# Mutating a minibinder against a Rothia DNA alkylation repair protein

The target was a DNA alkylation repair protein from Rothia, possibly a single domain of it.

Target sequence: MSSLISQTVRELAEPKLAEFTAKLLPTVDPARILGVRTPALRKLAKKLLREHPQEVVEFKTAVPHDFQEEDLLHVLLLNEERNFATWHTEITSFLPYMTNWTLTDAVSPACVKGRNAPSLPQLLERTTR

Starting binder sequence: MSELARDVLEEYRKHEPKSPLAGVEAAVEKLRASVEARAGNPPSAEETFEVIELLKELFRRAQ

Co-folded model of the target and the binder:
């Protein structure tokens, strides 16, 4: 049953990197951390979209993922979406699974021009009381 | 701030005194429920980016 994508991510795992990554993500269960380098995931995302688009569709619906690096790959795949309506639908579906800072920091959609959301500290100063 | 982001922040604040982690868990669940309740009317792109920026800050507080 294991998908092509899940198997490929596991093959990229580096145990020593998993140990370092776990220290950076104390809110993530260490058992969910494989230790995959972000540039490798970025390269994989582009390769999967080019060579295995149907598997990507299935991967995007197979939430929740078992591993932190699958969650990160998910964000990186969404970043490559060129159709705004598709990107919008898919990112909102994934929002509940974006449970640590590495995931939210990775959001950088190619299809969305001119993101100008105010910084959160400014929003908090103006609206919190 | 959008109504979505405000609702998520308020939920965080209700639980944050217990722990920042409890606040984050509550915020994420509130977001999930709010998106689900909007069936067919997903957050706008600006609401989505705003909520992502909010989550970034809440996660930083929980570290």
């Amino acid at each position: 049953m294991s998908s092509l994508i899940s198997q490929t991510v596991r093959e990229l795992a580096e145990p020593k990197l998993a140990e370092f990554t776990a220290k950076l993500l104390p809110t993530v269960d260490p058992a969910r951390i494989l230790g995959v380098r972000t540039p490798a995931l970025r390269k994989l995302a582009k390769k999967l979209l080019r060579e295995h688009p149907q598997e990507v569709v299935e991967f995007k619906t197979a939430v929740p993922h078992d591993f932190q690096e699958e969650d990160l790959l998910h964000v990186l795949l969404l970043n490559e979406e060129r159709n705004f309506a598709t990107w919008h639908t898919e990112i909102t579906s994934f929002l509940p699974y974006m449970t640590n800072w590495t995931l939210t920091d990775a959001v950088s959609p190619a299809c969305v021009k001119g993101r100008n959301a105010p910084s959160l500290p400014q929003l908090l100063e103006r609206t919190t009381r | 701030m959008s109504e979505l982001a405000r609702d998520v922040l308020e939920e965080y604040r209700k639980h944050e005194p217990k722990s920042p982690l409890a606040g984050v868990e509550a915020a994420v669940e509130k977001l999930r429920a709010s998106v689900e309740a909007r069936a067919g009317n997903p957050p706008s792109a600006e609401e989505t980016f705003e909520v992502i920026e909010l989550l970034k800050e809440l996660f930083r507080r929980a570290q």

All structures and effects on binding described here were predicted by computer, and none was measured.

## Design 1: P17G

P17, in the binder's first helix, had no stable contact with the target. Replacing it with glycine left the prediction essentially unchanged. G17 made no contact either, and exchanging a rigid residue for a flexible one seemed to matter little in this background. The starting sequence remained the template, the best design so far and the basis for the next mutation.

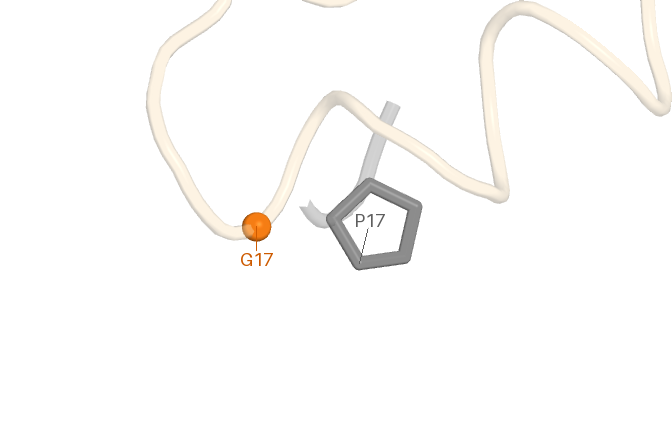
The P17G site, with the old residue in gray and the new in orange; target residues, blue in these close-ups, are too distant to appear here. Dashes in these pictures mark polar contacts in a single prediction; the discussion ignores those that don't recur across predictions.

## Design 2: A62I

A62, near the end of the binder's third helix, had no lasting contact with the target. With isoleucine there, the design was predicted to bind much more tightly, and it became the template.

I62 only grazed the target loop residues P26 and T27. Elsewhere, binder E53 now packed against target L120, while binder F49 lost target P109. The larger hydrophobic side chain may have adjusted how the helix was seated, but so light a touch does not fully explain so large a gain.

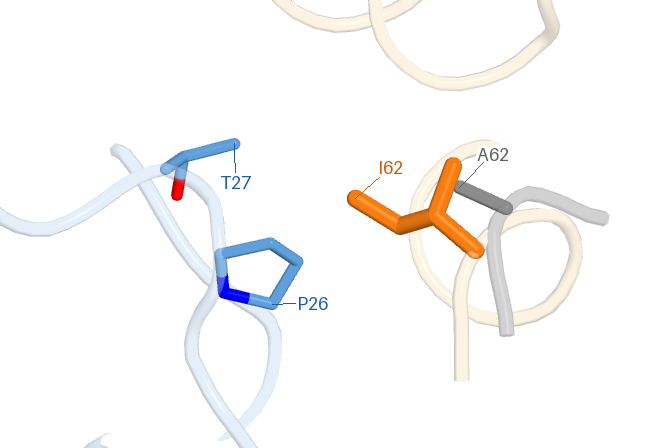
A62I beside target P26 and T27, with the previous binder superimposed on the new pose.

## Design 3: K18E

This mutation reversed the charge of binder K18, a helix 1 residue with no regular partner on the target. The design came out behind in the prediction and was dropped. E18 also stayed clear of the target, but binder L21 lost target P26, and binder T48 traded its packing on target T92 for a hydrogen bond. The effect was presumably indirect, perhaps through altered electrostatics within the binder.

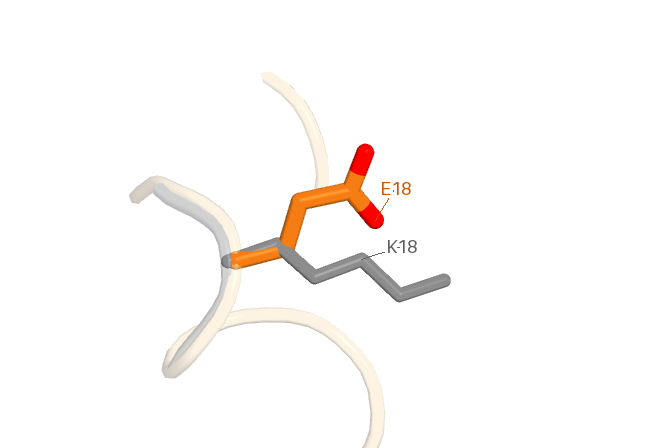
K18E, with the previous binder overlaid on the new pose and no target residue near enough to draw.

## Design 4: F49K

Binder F49, on helix 3, rested against target W87 and V112. Lysine in its place made the design far less likely to bind, by the model, so phenylalanine stayed. No reliable pose emerged for the complex. The likely problem was losing an aromatic ring from a hydrophobic patch while introducing a charge that is costly to remove from water.

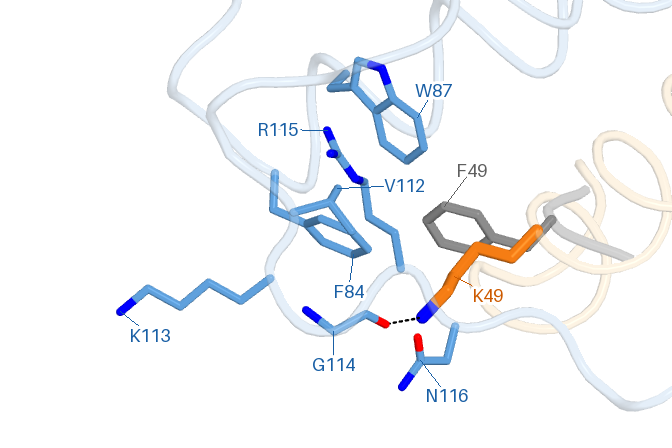
F49K among target residues including F84, W87, V112 and R115.

## Design 5: R13T

In the template, R13 of helix 1 lay against target T127. Shortening it to threonine was strongly disfavored by the calculation, and arginine was kept. T13 no longer held a contact with the target, and binder T48 lost its packing on target T92. Threonine probably lacked the reach, and its β-branched side chain is also less suited to a helix.

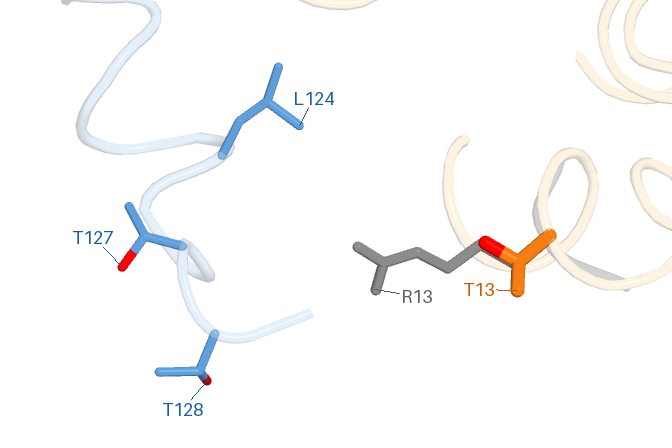
R13T with target L124, T127 and T128.

## Design 6: L21A

L21, in the binder's second helix, leaned on target P26. Trimming it to alanine was expected to reduce affinity sharply and was not carried forward. A21 had no persistent contact, and binder A45 lost its packing against target H88, although binder L31 picked up target L95. A methyl group was probably too small to replace leucine against the proline ring.

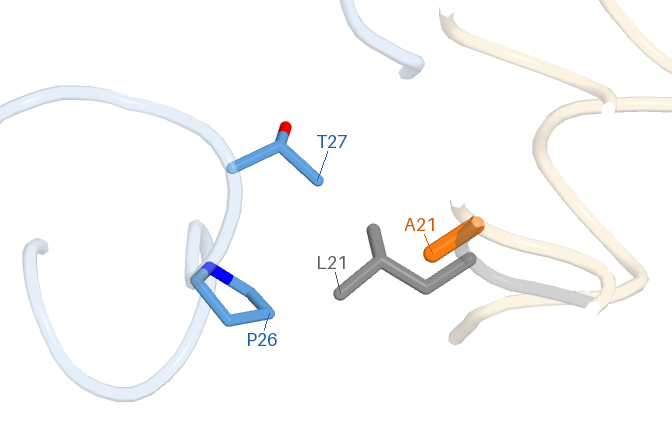
L21A next to target P26 and T27.

## Design 7: S44W

Binder S44, in the loop leading into helix 3, only brushed target H88. The tryptophan variant fell far behind in the prediction, leaving the template as it was. The binder could not be placed with confidence, so there were no new contacts to interpret. The bulky indole may have crowded this corner of the interface.

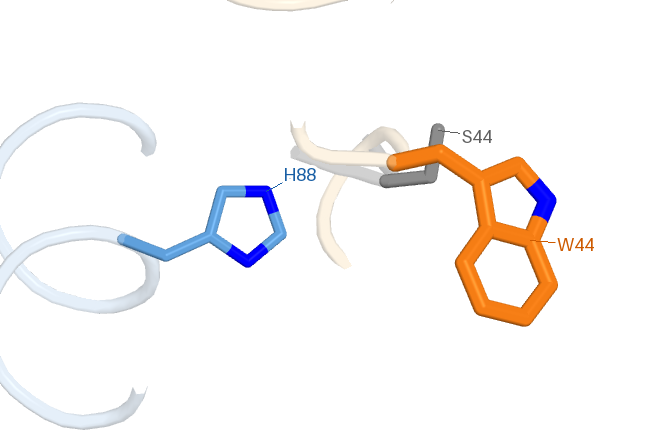
S44W near target H88.

## Design 8: K14R

K14, on binder helix 1, did not engage the target. With arginine substituted, the design came out about level in the prediction, and the template kept its lysine. R14 found no partner either, and binder E53 lost target L120 at no evident cost. Keeping a long, positive side chain apparently sufficed in this background.

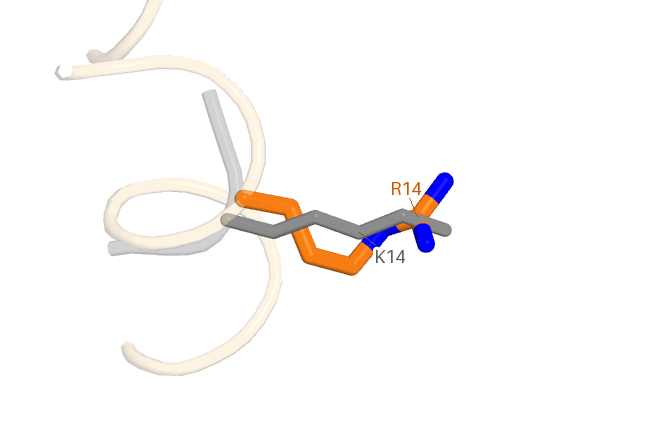
K14R, with no target residue within drawing distance.

## Design 9: K56Y

Binder K56 lay against target T104 from helix 3. Changing it to tyrosine gave a design predicted to bind much more weakly, which was set aside. The model found no convincing arrangement of the two chains. Lysine can bend its aliphatic stem along a surface and leave its charge in water, and a rigid ring may not have fitted the same space.

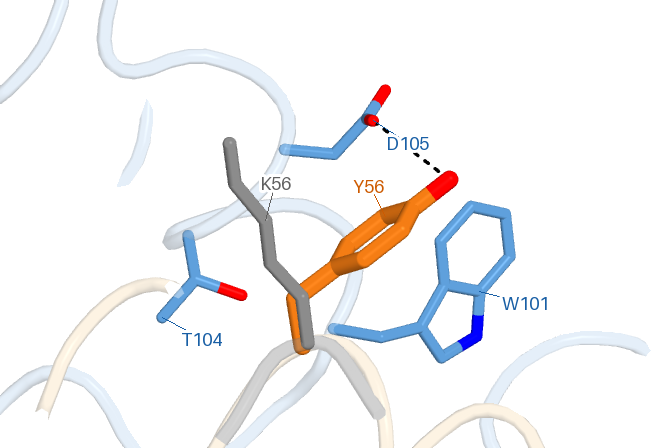
K56Y with target W101, T104 and D105.

## Design 10: S44L

Here leucine replaced binder S44, the loop serine in light contact with target H88. The calculation disfavored the mutation, and serine was retained.

L44 still only skimmed H88. Binder T48 formed hydrogen bonds to target H88 and T92 but stopped packing on T92. Binder L31 gained target L95, while binder L21 and E57 lost target P26 and L124, respectively. Since both leucine and tryptophan fared worse, the site may prefer a small polar residue, possibly because serine can cap the start of a helix.

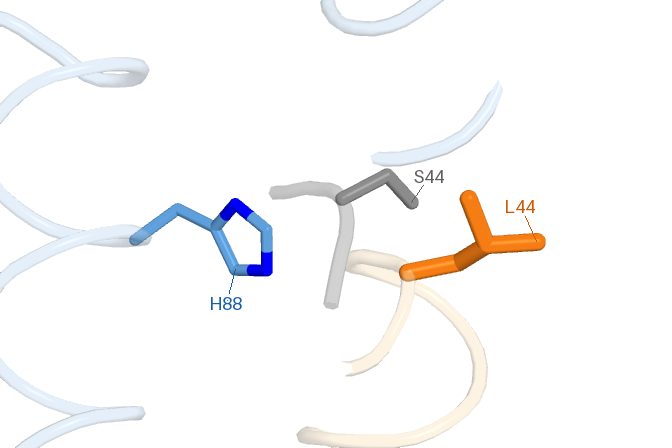
S44L alongside target H88.

## Design 11: R32D

R32, on binder helix 2, packed against target P96. Aspartate at this position was expected to reduce affinity greatly and was not adopted. The resulting pose was too uncertain to read. Aspartate is short, opposite in charge and a poor helix former, and any of these properties could have contributed.

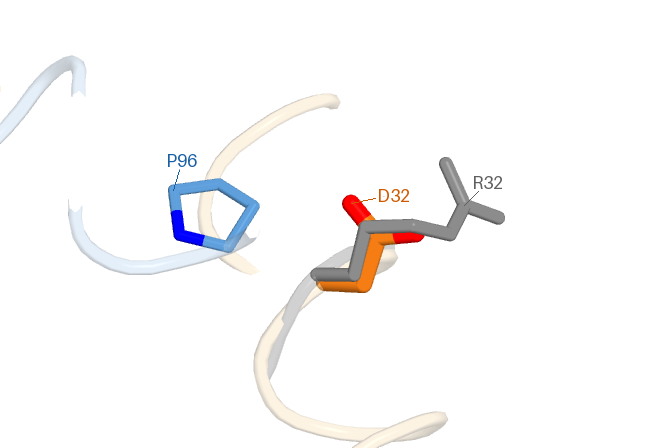
R32D beside target P96.

## Design 12: R32Y

The same binder arginine, resting on target P96, was next changed to tyrosine. By the model, this design was much less likely to bind, and R32 stayed. Again there was no trustworthy pose. As neither a small acid nor a large aromatic could stand in, the position may depend on arginine's combination of reach, flexibility and positive charge.

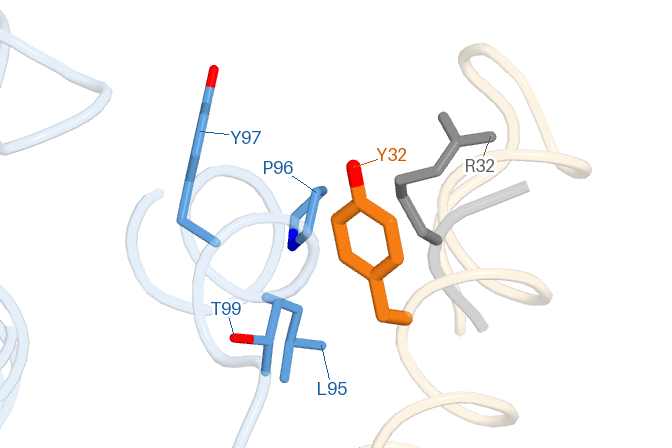
R32Y with target L95, P96, Y97 and T99.

## Design 13: P17G

Glycine was again substituted for binder P17, which still lacked a stable target contact, now in the template carrying A62I. The design came out ahead in the prediction and became the new template, with both mutations. G17 did not engage the target, so the contacts offer no explanation. A freer backbone might have helped only once I62 was present, given that the same mutation had been neutral in the starting binder.

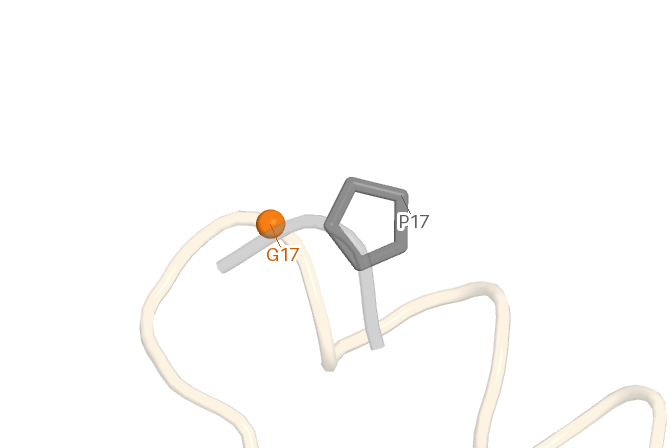
P17G, with no target residue close enough to show.

## Design 14: G40E

G40 sat in the loop between binder helices 2 and 3, without a steady hold on the target. Introducing glutamate was heavily disfavored by the calculation, so glycine remained.

E40 made no contact of its own. Binder T48 lost its packing on target I91 and T92, gaining a hydrogen bond to the latter, and binder V51 lost target L95. Glycine allows backbone angles that strain other residues, and the loop may have needed that freedom to position helix 3.

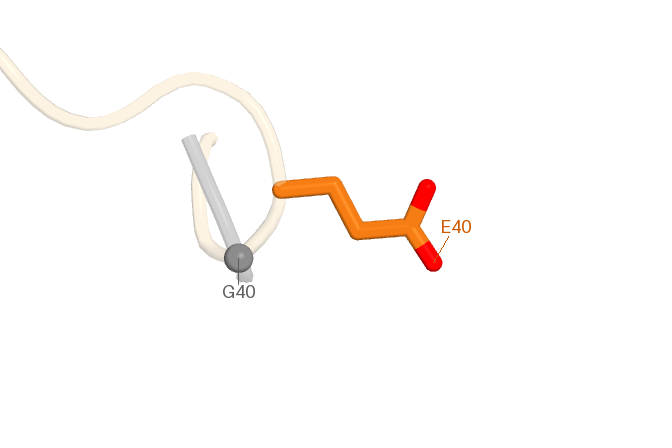
G40E, with the target too far away to be drawn.

## Design 15: E36L

Binder E36, on helix 2, had no consistent contact with the target. Leucine there made no appreciable difference to predicted binding, and the template was unchanged. L36 did pack against target P96. That proline already had binder R32 against it, so further hydrophobic cover may have had little to add.

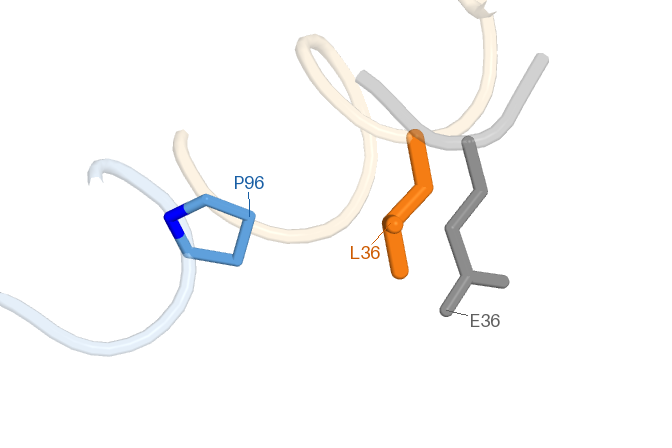
E36L next to target P96.

## Design 16: K18E

The charge reversal at binder K18, still without a target partner, was repeated with glycine now at position 17. This design was predicted to bind far more weakly and was discarded. E18 again made no stable contact, and binder V51 lost target L95. The contacts hardly account for the size of the loss, but setbacks in both backgrounds suggest that lysine suited the binder's local structure or charge balance better.

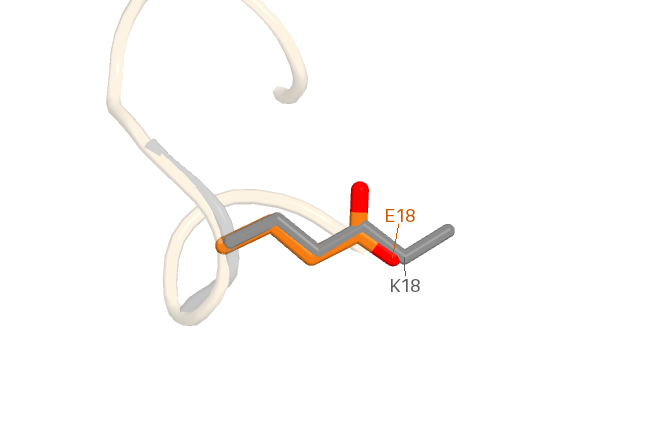
K18E, with the previous binder laid over the new pose and no target residue in range.

## Design 17: K14R

Arginine again replaced binder K14, which had no lasting target contact, this time in the template carrying P17G and A62I. The design finished far behind in the prediction, and lysine was kept.

R14 remained off the interface, while binder T48 lost target I91 and binder V51 lost target L95. Why so conservative a mutation cost so much is unclear. It had been neutral before P17G, so the nearby glycine may have made this part of helix 1 more sensitive.

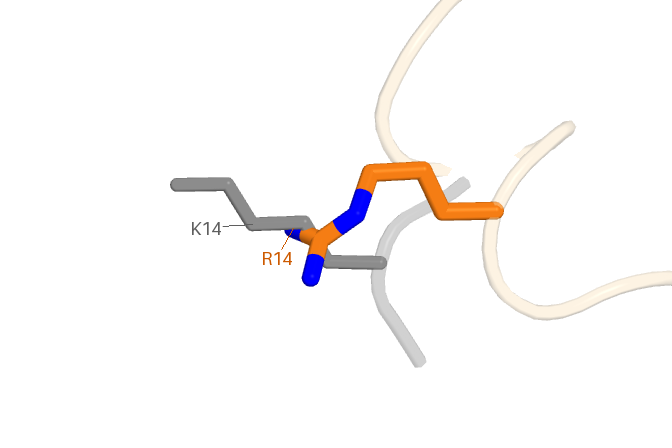
K14R, with no target residue nearby to display.

## Design 18: P43Y

Binder P43, in the loop before helix 3, packed against target T92 and made a backbone hydrogen bond to target H88. Mutating it to tyrosine was expected to reduce affinity, and the template kept proline.

Y43 preserved both interactions. Target H88 also gained hydrogen bonds from the binder's S44 backbone and from T48, which now packed against it too. However, T48 gave up its packing on target I91, T92 and L95. Proline's rigidity may have held T48 against that patch, and the added hydrogen bonds apparently did not compensate.

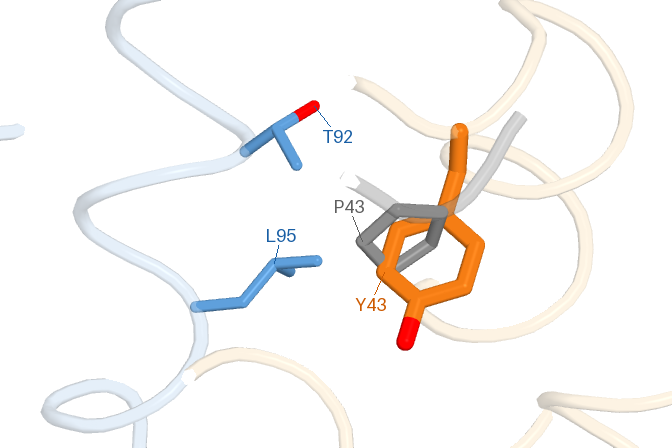
P43Y with target T92 and L95.

## Design 19: F59Y

Binder F59, on helix 3, nestled among target T99, N100, W101 and T104. Tyrosine, which adds only a hydroxyl, made the design far less likely to bind, by the model, and was not kept. No dependable pose was obtained. The site may be too snug for the extra oxygen, or may bury it without a hydrogen-bonding partner.

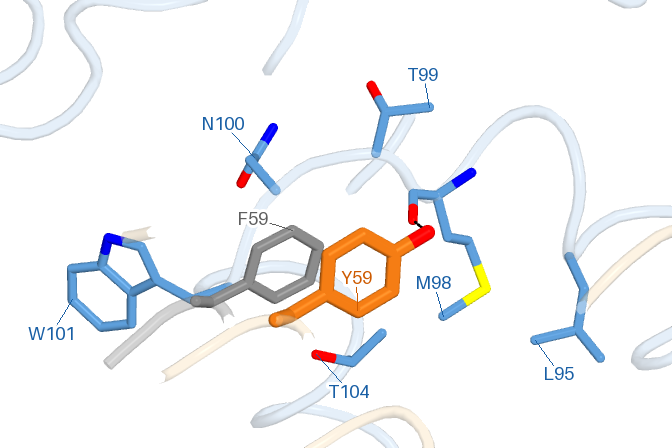
F59Y among target L95, M98, T99, N100, W101 and T104.

## The final design: P17G and A62I

The best binder was design 13, which combined P17G with A62I. It was predicted to bind much more tightly than the starting binder, and its interface was modelled with confidence.

Final binder sequence: MSELARDVLEEYRKHEGKSPLAGVEAAVEKLRASVEARAGNPPSAEETFEVIELLKELFRRIQ

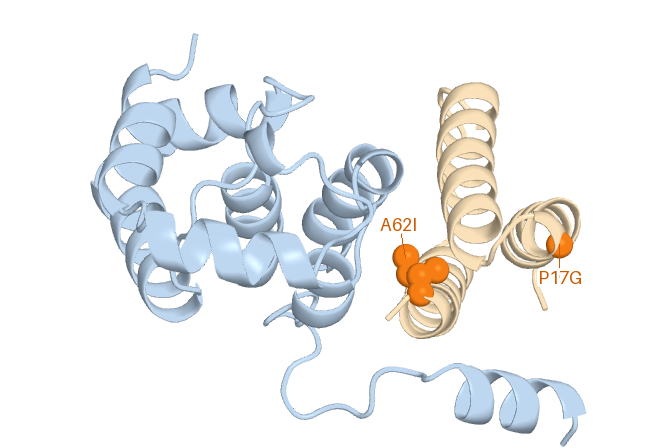
The whole final complex, with the target in pale blue, the binder in pale orange and the mutated positions, P17G and A62I, as orange spheres.

## What this target wants from a binder

The predictions favored a binder that laid helix 3 along a largely hydrophobic stretch of the target. Binder A45 met target F84 and H88, and binder F49 met target W87. Binder T48, V51 and I52 gathered around target L95, while binder I52, L55, K56 and F59 surrounded target T104. From helix 2, V28, R32 and V35 covered target L95, P96 and T99, and the backbones of binder P43 and A45 hydrogen-bonded to target H88. Many of these positions were never mutated, so their roles rest on the modelled structure alone.

Among the binder positions tested, the calculation preferred phenylalanine at 49 and 59, long, flexible, positive side chains at 13, 32 and 56, and hydrophobic residues larger than alanine at 21 and 62. Positions 13, 21 and 62 mattered even though they were not among the final interface's steady contacts. The predictions also favored keeping G40, P43 and S44 in the loop, and, once I62 was present, glycine at 17 with lysines at 14 and 18.

The changes to avoid, by the model, were a charge at 49, a hydroxyl on the ring at 59, tyrosine at 32, 43 or 56, bulk at 44, and acidic residues at 18, 32 or 40. Every design in which binder T48 traded packing for hydrogen bonds came out behind, which suggests that close packing against target I91, T92 and L95 was worth more in these predictions than added polar contacts.